Q: Which surface does this minibinder cover on its target, large ribosomal subunit protein uL6?

Target: MSRIGKRPIPLPKNVTLTLDGQQVTVKGPKGQLSRVFPPEVNVVQEGEAIVVKRRDDSRPAKERHGLCRTLLANMVEGVSQGFTKKLEIQGVGYRAQLQGKTLVLSMGYSHPVEIVPPEGITLEIEDNQGKKVQQGTIVLVSGIDKELVGNTSARIRAVRPPEPYKGKGIRYMGEFVRRKVGKTGKK

Starting binder: SIFEILKEILENGDFSLEELQKISDGLLQLSFEAYKKNKGKEMTEYQKNIGALMKIVIEKIEEKQEEQQ

Modelled complex:
């Protein structure tokens, strides 16, 4: 019942698809990605689009069809446009600093926390005007691999997730944080 | 020691929110600079002391912000 799996994936002119058995490689202006797809699906190029076809109508093939189509669409988008996630640091005295390529976070712990970007990930910091800076509260995670961008962003957020009273911590830009009342009783 | 004196001053002093924010910013810069110089090594007493002072200042800033709410 996956409607996503049936939709063709537009192939931009600057993206090249290479098929070698079940190994699918996409190459674009921002790089290339490669992945081995499960035997329940078959990837074909039909003109200026890519179609993910089911091998048969079995339940494993139907379930994998939609996931594989989404994965391949992400690969095409990644190598052509790239992915960026923005994170926002909230809290008195909380800051991020770039030391080389490494992100250093001062988040109220007894020591700073270091995040070394994995290969294919770029970490950057912006001010409130969108200018790239070496220290601030807005962190950008960029790369061509959507899963790696997401996982790296989640790693950074997990250093200090937003707390429900003052919203202190690291959140995704635009993330709703459920807020509680009842800060009394401290002592 | 000088850090114990600073700790007592911050704990017992009556600072404005603006003064506390300036102190916090200064301590933050010292923390980042010390981390950069000592990368890959155990935390020094200086780094631990900066962290302790930052904790005190942050708590006082939060208390003053709550008083103004």
């Amino acid at each position: 019942m996956s409607r996503i799996g049936k939709r063709p994936i537009p192939l931009p002119k600057n993206v090249t698809l290479t098929l070698d058995g079940q190994q699918v490689t996409v190459k674009g202006p921002k790089g290339q990605l490669s992945r081995v797809f499960p035997p329940e699906v078959n990837v074909v190029q039909e003109g200026e689009a890519i179609v993910v076809k089911r091998r048969d109508d079995s339940r494993p093939a139907k379930e994998r069809h939609g996931l594989c189509r989404t994965l391949l669409a992400n690969m095409v988008e990644g190598v052509s446009q790239g992915f960026t996630k923005k994170l926002e640091i909230q809290g008195v005295g909380y800051r991020a600093q770039l030391q080389g390529k490494t992100l250093v976070l001062s988040m109220g712990y007894s020591h700073p926390v270091e995040i070394v970007p994995p290969e294919g990930i770029t970490l950057e910091i912006e001010d409130n005007q969108g200018k790239k800076v070496q220290q601030g509260t807005i962190v950008l995670v960029s790369g061509i691999d959507k899963e790696l961008v997401g996982n790296t962003s989640a790693r950074i957020r997990a250093v200090r997730p937003p707390e429900p009273y003052k919203g202190k911590g690291i959140r995704y830009m635009g993330e709703f944080v459920r807020r509680k009342v009842g800060k009394t009783g401290k002592k | 020691s000088i850090f114990e004196i600073l700790k007592e001053i911050l704990e017992n002093g009556d600072f404005s929110l603006e003064e506390l924010q300036k102190i916090s910013d200064g301590l933050l810069q010292l923390s980042f600079e010390a981390y950069k110089k000592n990368k890959g090594k155990e935390m020094t007493e200086y780094q631990k002391n900066i962290g302790a002072l930052m904790k005190i200042v942050i708590e006082k800033i939060e208390e003053k912000q709550e008083e103004q709410q």

A: Its second helix lies across the target strands carrying Arg95, Gln97, Val104 and Ser106. Its third helix meets target loops at Val92, Gly93, Lys166 and Lys168. All the structures and binding effects here come from computation, not measurement.

Q: Round 1 changes the binder with L28M, where leucine rests against target Arg95. What happens?

A: Computed binding goes down. Methionine keeps Arg95 and reaches target Gly93, but binder Gln29 loses its hydrogen bond to target Gln135, which may outweigh the gain. Leucine stays.

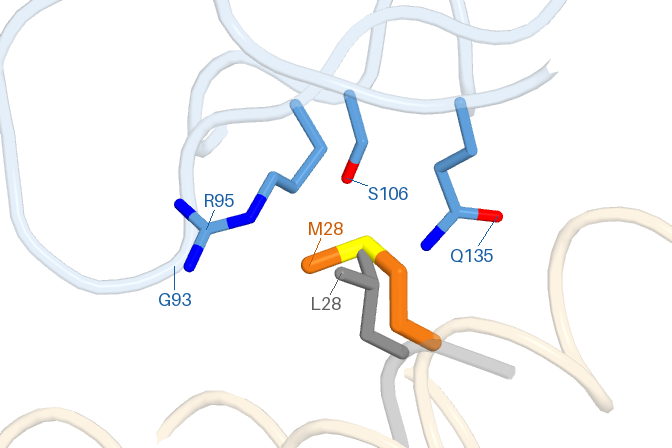
L28M near target Gly93, Arg95 and Gln135, with the old side chain gray, the new one orange and target residues blue. In every panel, a dashed line is a polar contact in that particular model; the text counts only contacts that most of the models share.

Q: Round 2 is I58W, replacing an isoleucine that touches target Val92 and Gly93. How does it fare?

A: It is predicted to bind far more weakly, with no reliable bound structure. Tryptophan may be too bulky beside this loop.

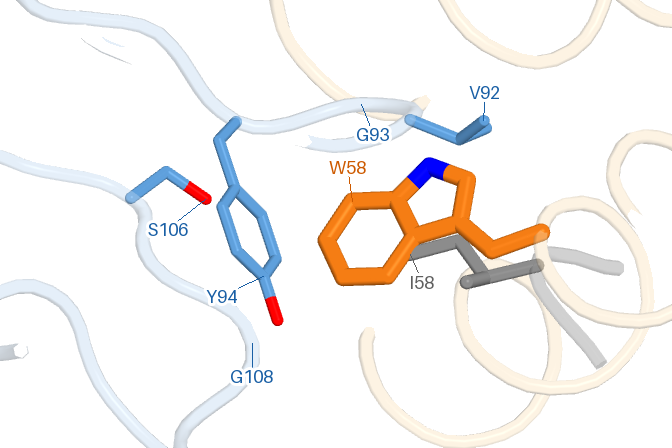
I58W beside target Val92, Gly93 and Tyr94.

Q: What about round 3, with D25Q, F32S, K39A and I61E?

A: Phe32 spreads over target Arg95, Gln97, Val104, Ser106 and Gln135, with a backbone hydrogen bond to Gln99. Asp25 grazes target Arg95, Lys39 pairs with target Glu114, and Ile61 touches target Val92. Replacing them is expected to reduce affinity greatly, and no clear docking emerges. Lost nonpolar packing and a lost salt bridge could both contribute.

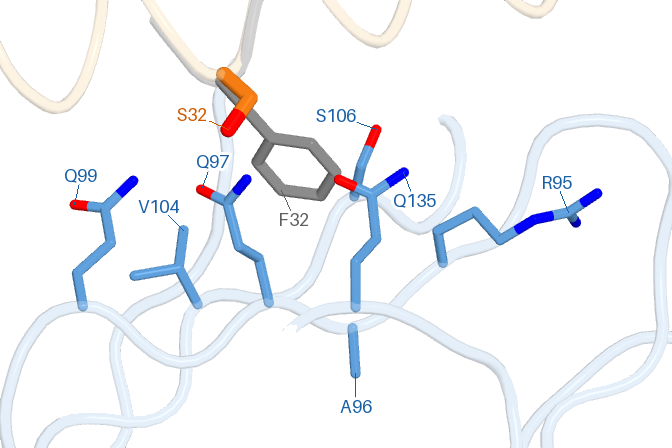
F32S, overlaid on the earlier pose, among target Arg95, Gln97 and Val104.

Q: Round 4 combines D25T, K39R, M43I and Q65F. What follows?

A: Besides the Asp25 and Lys39 contacts, this involves Met43 against target His111 and Gln65 brushing target Val92. Computed binding drops steeply. Arginine preserves the positive charge, but without a dependable complex the cause remains open.

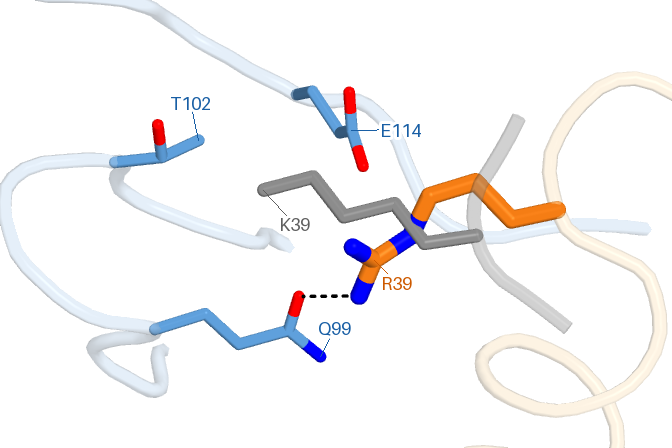
K39R near target Gln99, Thr102 and Glu114.

Q: And I61W with E62Y in round 5?

A: Ile61 sits on target Val92, while Glu62 forms salt bridges with target Lys166 and Lys168. The pair is computed to be highly unfavorable. Its placement is uncertain, though big rings may crowd the loops, and tyrosine lacks the charge that suits those lysines.

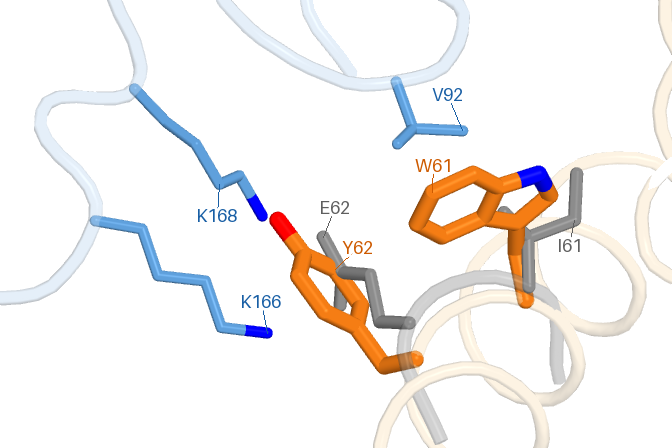
I61W and E62Y, overlaid on the earlier pose, with target Val92, Lys166 and Lys168.

Q: Round 6 is Y35H. Tyrosine contacts target Val104 and Pro112 and hydrogen-bonds to Glu114. How does histidine compare?

A: This variant is predicted to bind more tightly and becomes the working design. His35 keeps those interactions and also packs against target Glu114. The smaller ring probably fits more closely beside that acid.

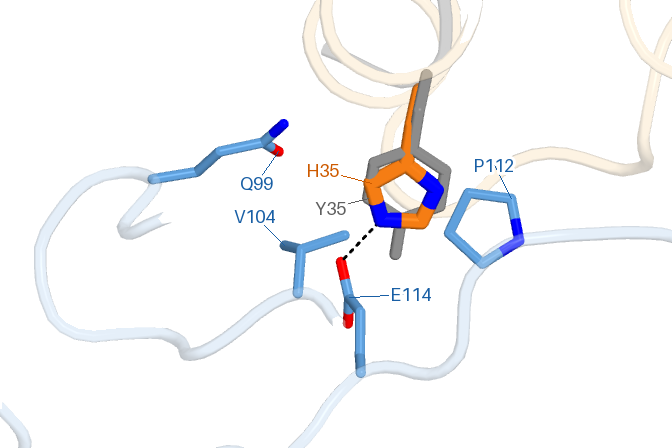
Y35H beside target Val104, Pro112 and Glu114.

Q: Round 7 replaces that histidine, nestled against target Val104, Pro112 and Glu114, through H35W. What is the effect?

A: A much weaker binder is expected, with no settled position on the target. The double ring may exceed the available space, and His35 stays.

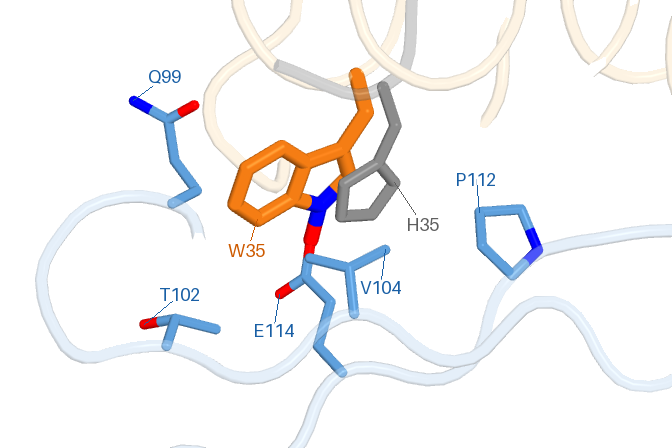
H35W with target Val104, Pro112 and Glu114.

Q: Round 8 brings S24F, L28N, H35Q and K36N. How do they do?

A: Ser24 skims target Gly93, Leu28 meets target Arg95, His35 holds its site by target Glu114, and Lys36 leans on target Gln99. Computed binding falls sharply. New contacts are unresolved, but amides may replace the leucine and ring packing poorly.

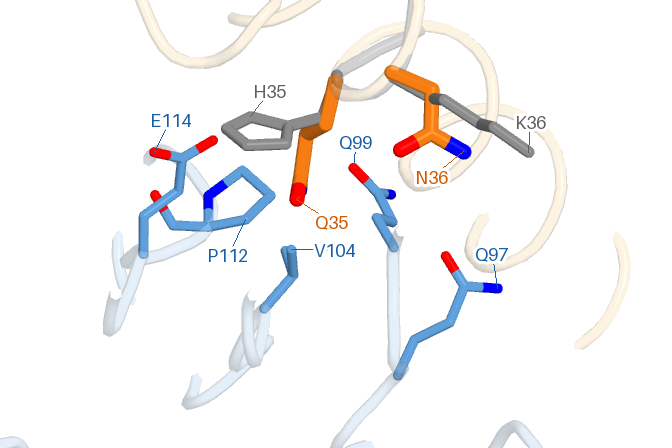
H35Q and K36N, overlaid on the earlier pose, near target Gln99 and Glu114.

Q: What comes of F32Q, K36Q, M43T and E62D in round 9?

A: The old residues contact, respectively, the target's strand face, Gln99, His111, and Lys166 with Lys168. The set is expected to reduce affinity substantially and yields no trustworthy structure. Removing the ring and shortening the acid are plausible causes, neither isolated.

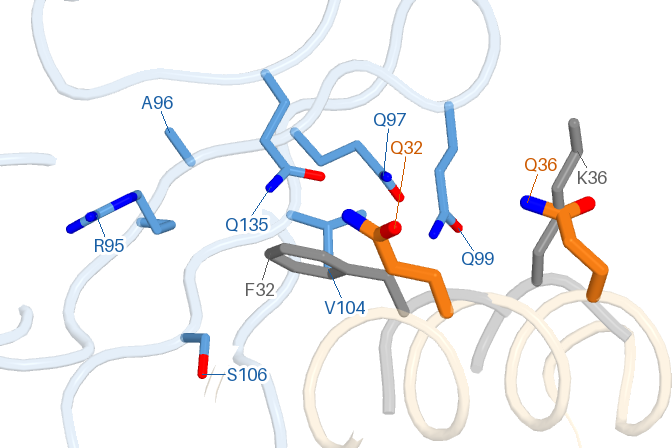
F32Q and K36Q, overlaid on the earlier pose, with target Gln97, Gln99 and Val104.

Q: Round 10 makes L28P, F32I, I58M and I61H. What is predicted?

A: Leu28 and Phe32 cover target Arg95, while Ile58 and Ile61 lie by target Val92. The variant is predicted to bind much more weakly and cannot be placed reliably. Proline may disrupt the second helix, though any of the changes could contribute.

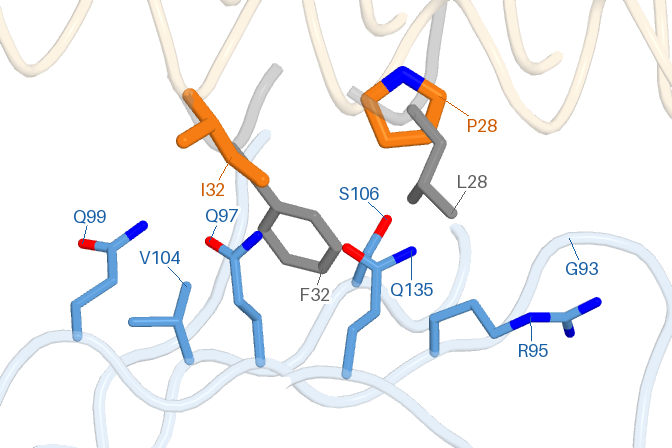
F32I and L28P, overlaid on the earlier pose, near target Arg95, Gln97 and Val104.

Q: In round 11, L28F and H35Q alter the residues against target Arg95 and Glu114. With what result?

A: Computed binding goes far down, leaving no credible contacts to inspect. Phenylalanine might be too bulky there, or glutamine might miss the packing of histidine's ring.

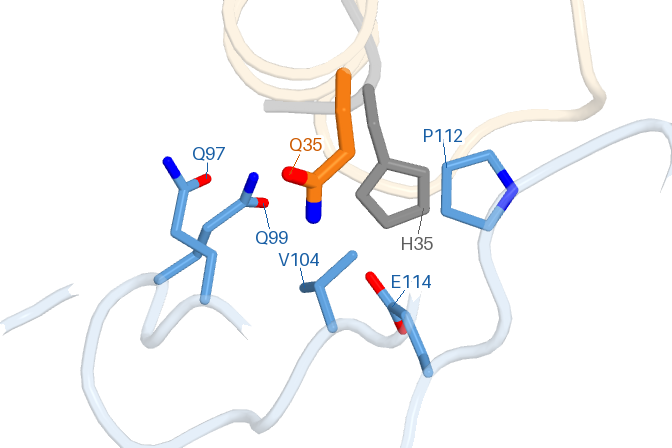
H35Q, overlaid on the earlier pose, beside target Val104, Pro112 and Glu114.

Q: Round 12 changes the third helix with I58K, I61R, E62D and E66F. What then?

A: The isoleucines lie by target Val92, Glu62 pairs with target Lys166 and Lys168, and Glu66 with Lys166. The combination is computed to be very unfavorable, with no clear binding mode. Adding charge near valine while removing it near lysine probably mismatches both patches.

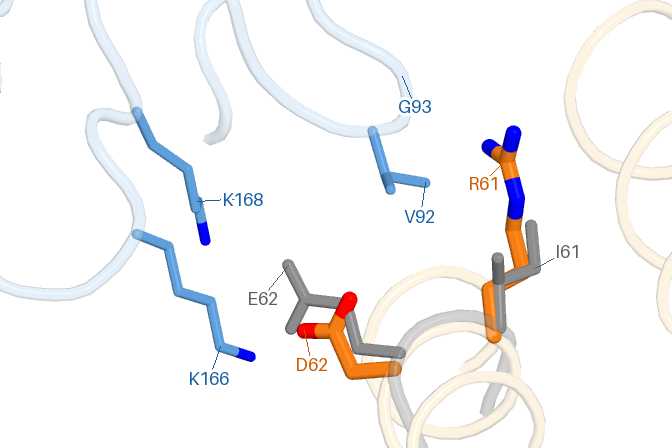
E62D and I61R, overlaid on the earlier pose, with target Val92, Lys166 and Lys168.

Q: Round 13 pairs S31I with E63A. Ser31 only grazes target Pro112, and Glu63 has no lasting contact. What happens?

A: The pair is expected to enhance affinity, and both join the working design. Ile31 packs against target Pro112, and binder Met54 gains contact with target Gly93. Nonpolar packing on proline is a plausible reason, though Ala63, still without a steady partner, could help indirectly.

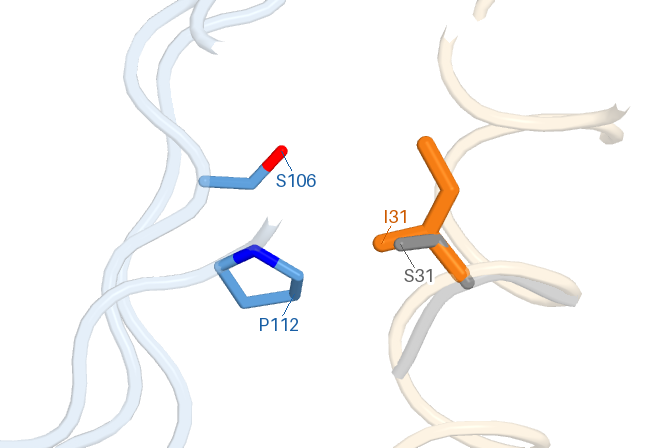
S31I near target Ser106 and Pro112.

Q: How about F32Y, K36Q, Q47E and M54W in round 14?

A: Phe32 covers the target strands, including Ala96. Lys36 touches target Gln99, Gln47 brushes target Ser110, and Met54 meets target Gly93. Computed binding goes down heavily.

Tyr32 hydrogen-bonds to target Ser106 and the Arg95 backbone but loses packing on both and on Ala96. Gln36 keeps target Gln99, Glu47 has no steady partner, and Trp54 shifts to target Ser106 and Gly108. Binder Ile58 and Gln65 gain target Gly93 and Val92, respectively. The new bonds may not repay the lost packing, but the contacts don't clearly explain so large a drop.

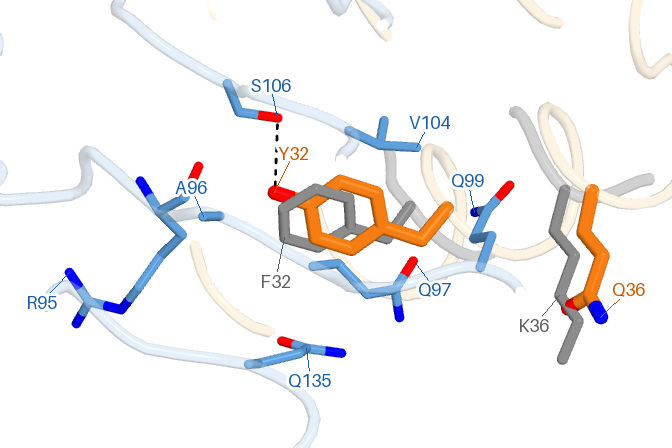
F32Y and K36Q among target Arg95, Ala96, Gln99 and Ser106.

Q: Round 15 combines L28M, Q29N, G51L and I58V. How does that fare?

A: Leu28 rests on target Arg95 and Gln29 hydrogen-bonds to target Gln135, while Gly51 and Ile58 only skim target Ser110 and Val92. The result is expected to be a stronger binder and becomes the working design.

Met28 spans target Gly93, Arg95 and Ser106, Asn29 keeps the hydrogen bond, Val58 settles on target Val92, and Leu51 grazes target Tyr109, Ser110 and His111. Binder Ile31 and Met54 lose their packing on target Pro112 and Gly93. L28M alone was computed to be unfavorable, so its effect may depend on neighbors such as Asn29.

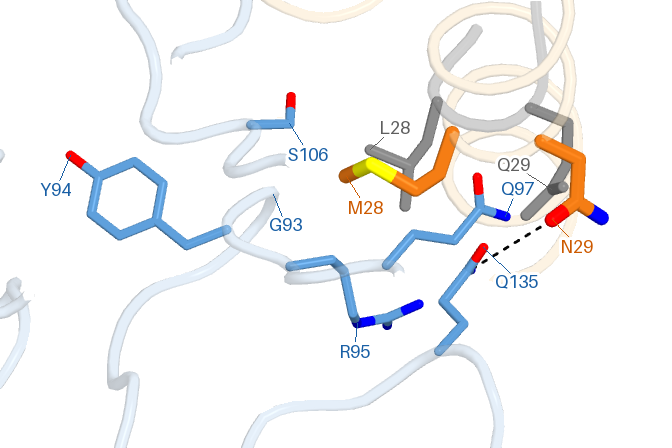
L28M and Q29N with target Gly93, Arg95, Ser106 and Gln135.

Q: What do K22E, N29D, H35Y and Q65E do in round 16?

A: Lys22 has no steady contact, Asn29 and His35 hydrogen-bond to target Gln135 and Glu114, and Gln65 brushes target Val92. Predicted binding is far weaker, with no convincing complex. The return to tyrosine reverses round 6, and the added negative charge may also cost something.

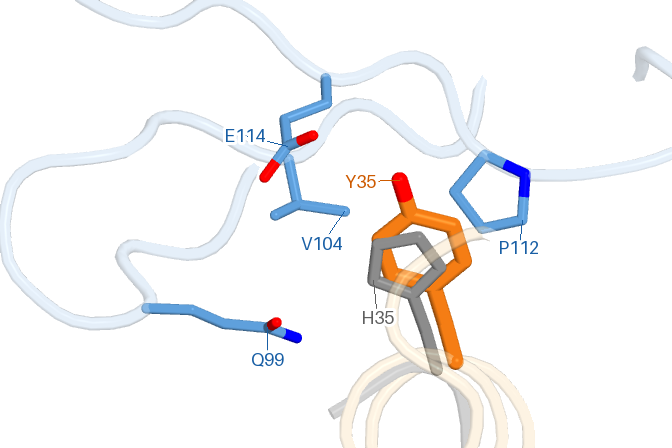
H35Y beside target Val104, Pro112 and Glu114.

Q: Round 17 is K41P, at a binder loop residue with no regular target contact. Does it matter?

A: It is expected to reduce affinity. Pro41 grazes target His111, and binder Met43 and Leu51 gain target Ser110, but His35 loses packing on target Val104 and Glu114. A stiffer loop may shift the histidine.

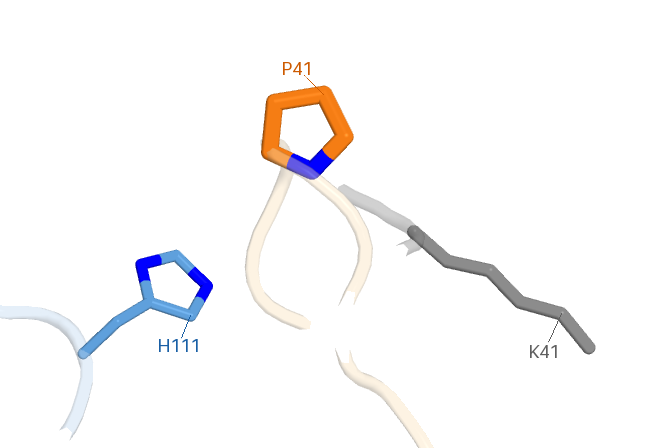
K41P near target His111, with the old binder overlaid on the new pose.

Q: Round 18 makes G26A, H35Q, L51P and V58I. What is the outcome?

A: Gly26 lacks a steady contact, His35 sits by target Glu114, Leu51 skims the target loop around Ser110, and Val58 touches target Val92. The set is computed to be strongly unfavorable, and its position is unresolved. Proline within a helix and loss of the histidine ring are both suspects.

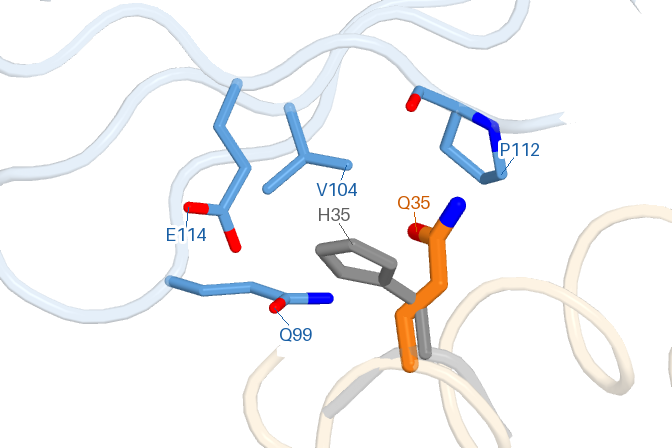
H35Q, overlaid on the earlier pose, near target Val104, Pro112 and Glu114.

Q: Which design is best overall?

A: The one from round 15, predicted to bind far more tightly than the start. It carries L28M, Q29N, S31I, Y35H, G51L, I58V and E63A.

Final binder: SIFEILKEILENGDFSLEELQKISDGLMNLIFEAHKKNKGKEMTEYQKNILALMKIVVEKIEAKQEEQQ

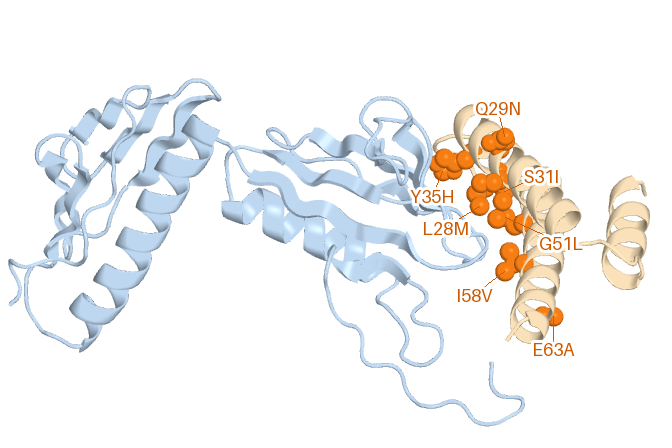
The final complex, with the target pale blue, the binder pale orange and side chains that differ from the start as orange spheres.

Q: What does this target want from a binder?

A: The predictions favor Phe32 across the target strands and compact His35 against target Val104, Pro112 and Glu114. Histidine is the only gain isolated by a single change, while the case for Phe32 rests on its contacts and on grouped changes. Nearby, flexible Met28 covers target Arg95, in company with Asn29 hydrogen-bonding to target Gln135. Modest nonpolar side chains, Val58 and Ile61, suit target Val92, while Lys36 and Met43 rest on target Gln99 and His111.

The favored design also matches charges: Asp25 with target Arg95, Lys39 with target Glu114, and Glu62 and Glu66 with the target's loop lysines. The predictions argue against tryptophan at binder positions 35 or 58 and proline at 41. Less directly, they discourage prolines in the helices, replacing Phe32, and putting charge at 58 or 61.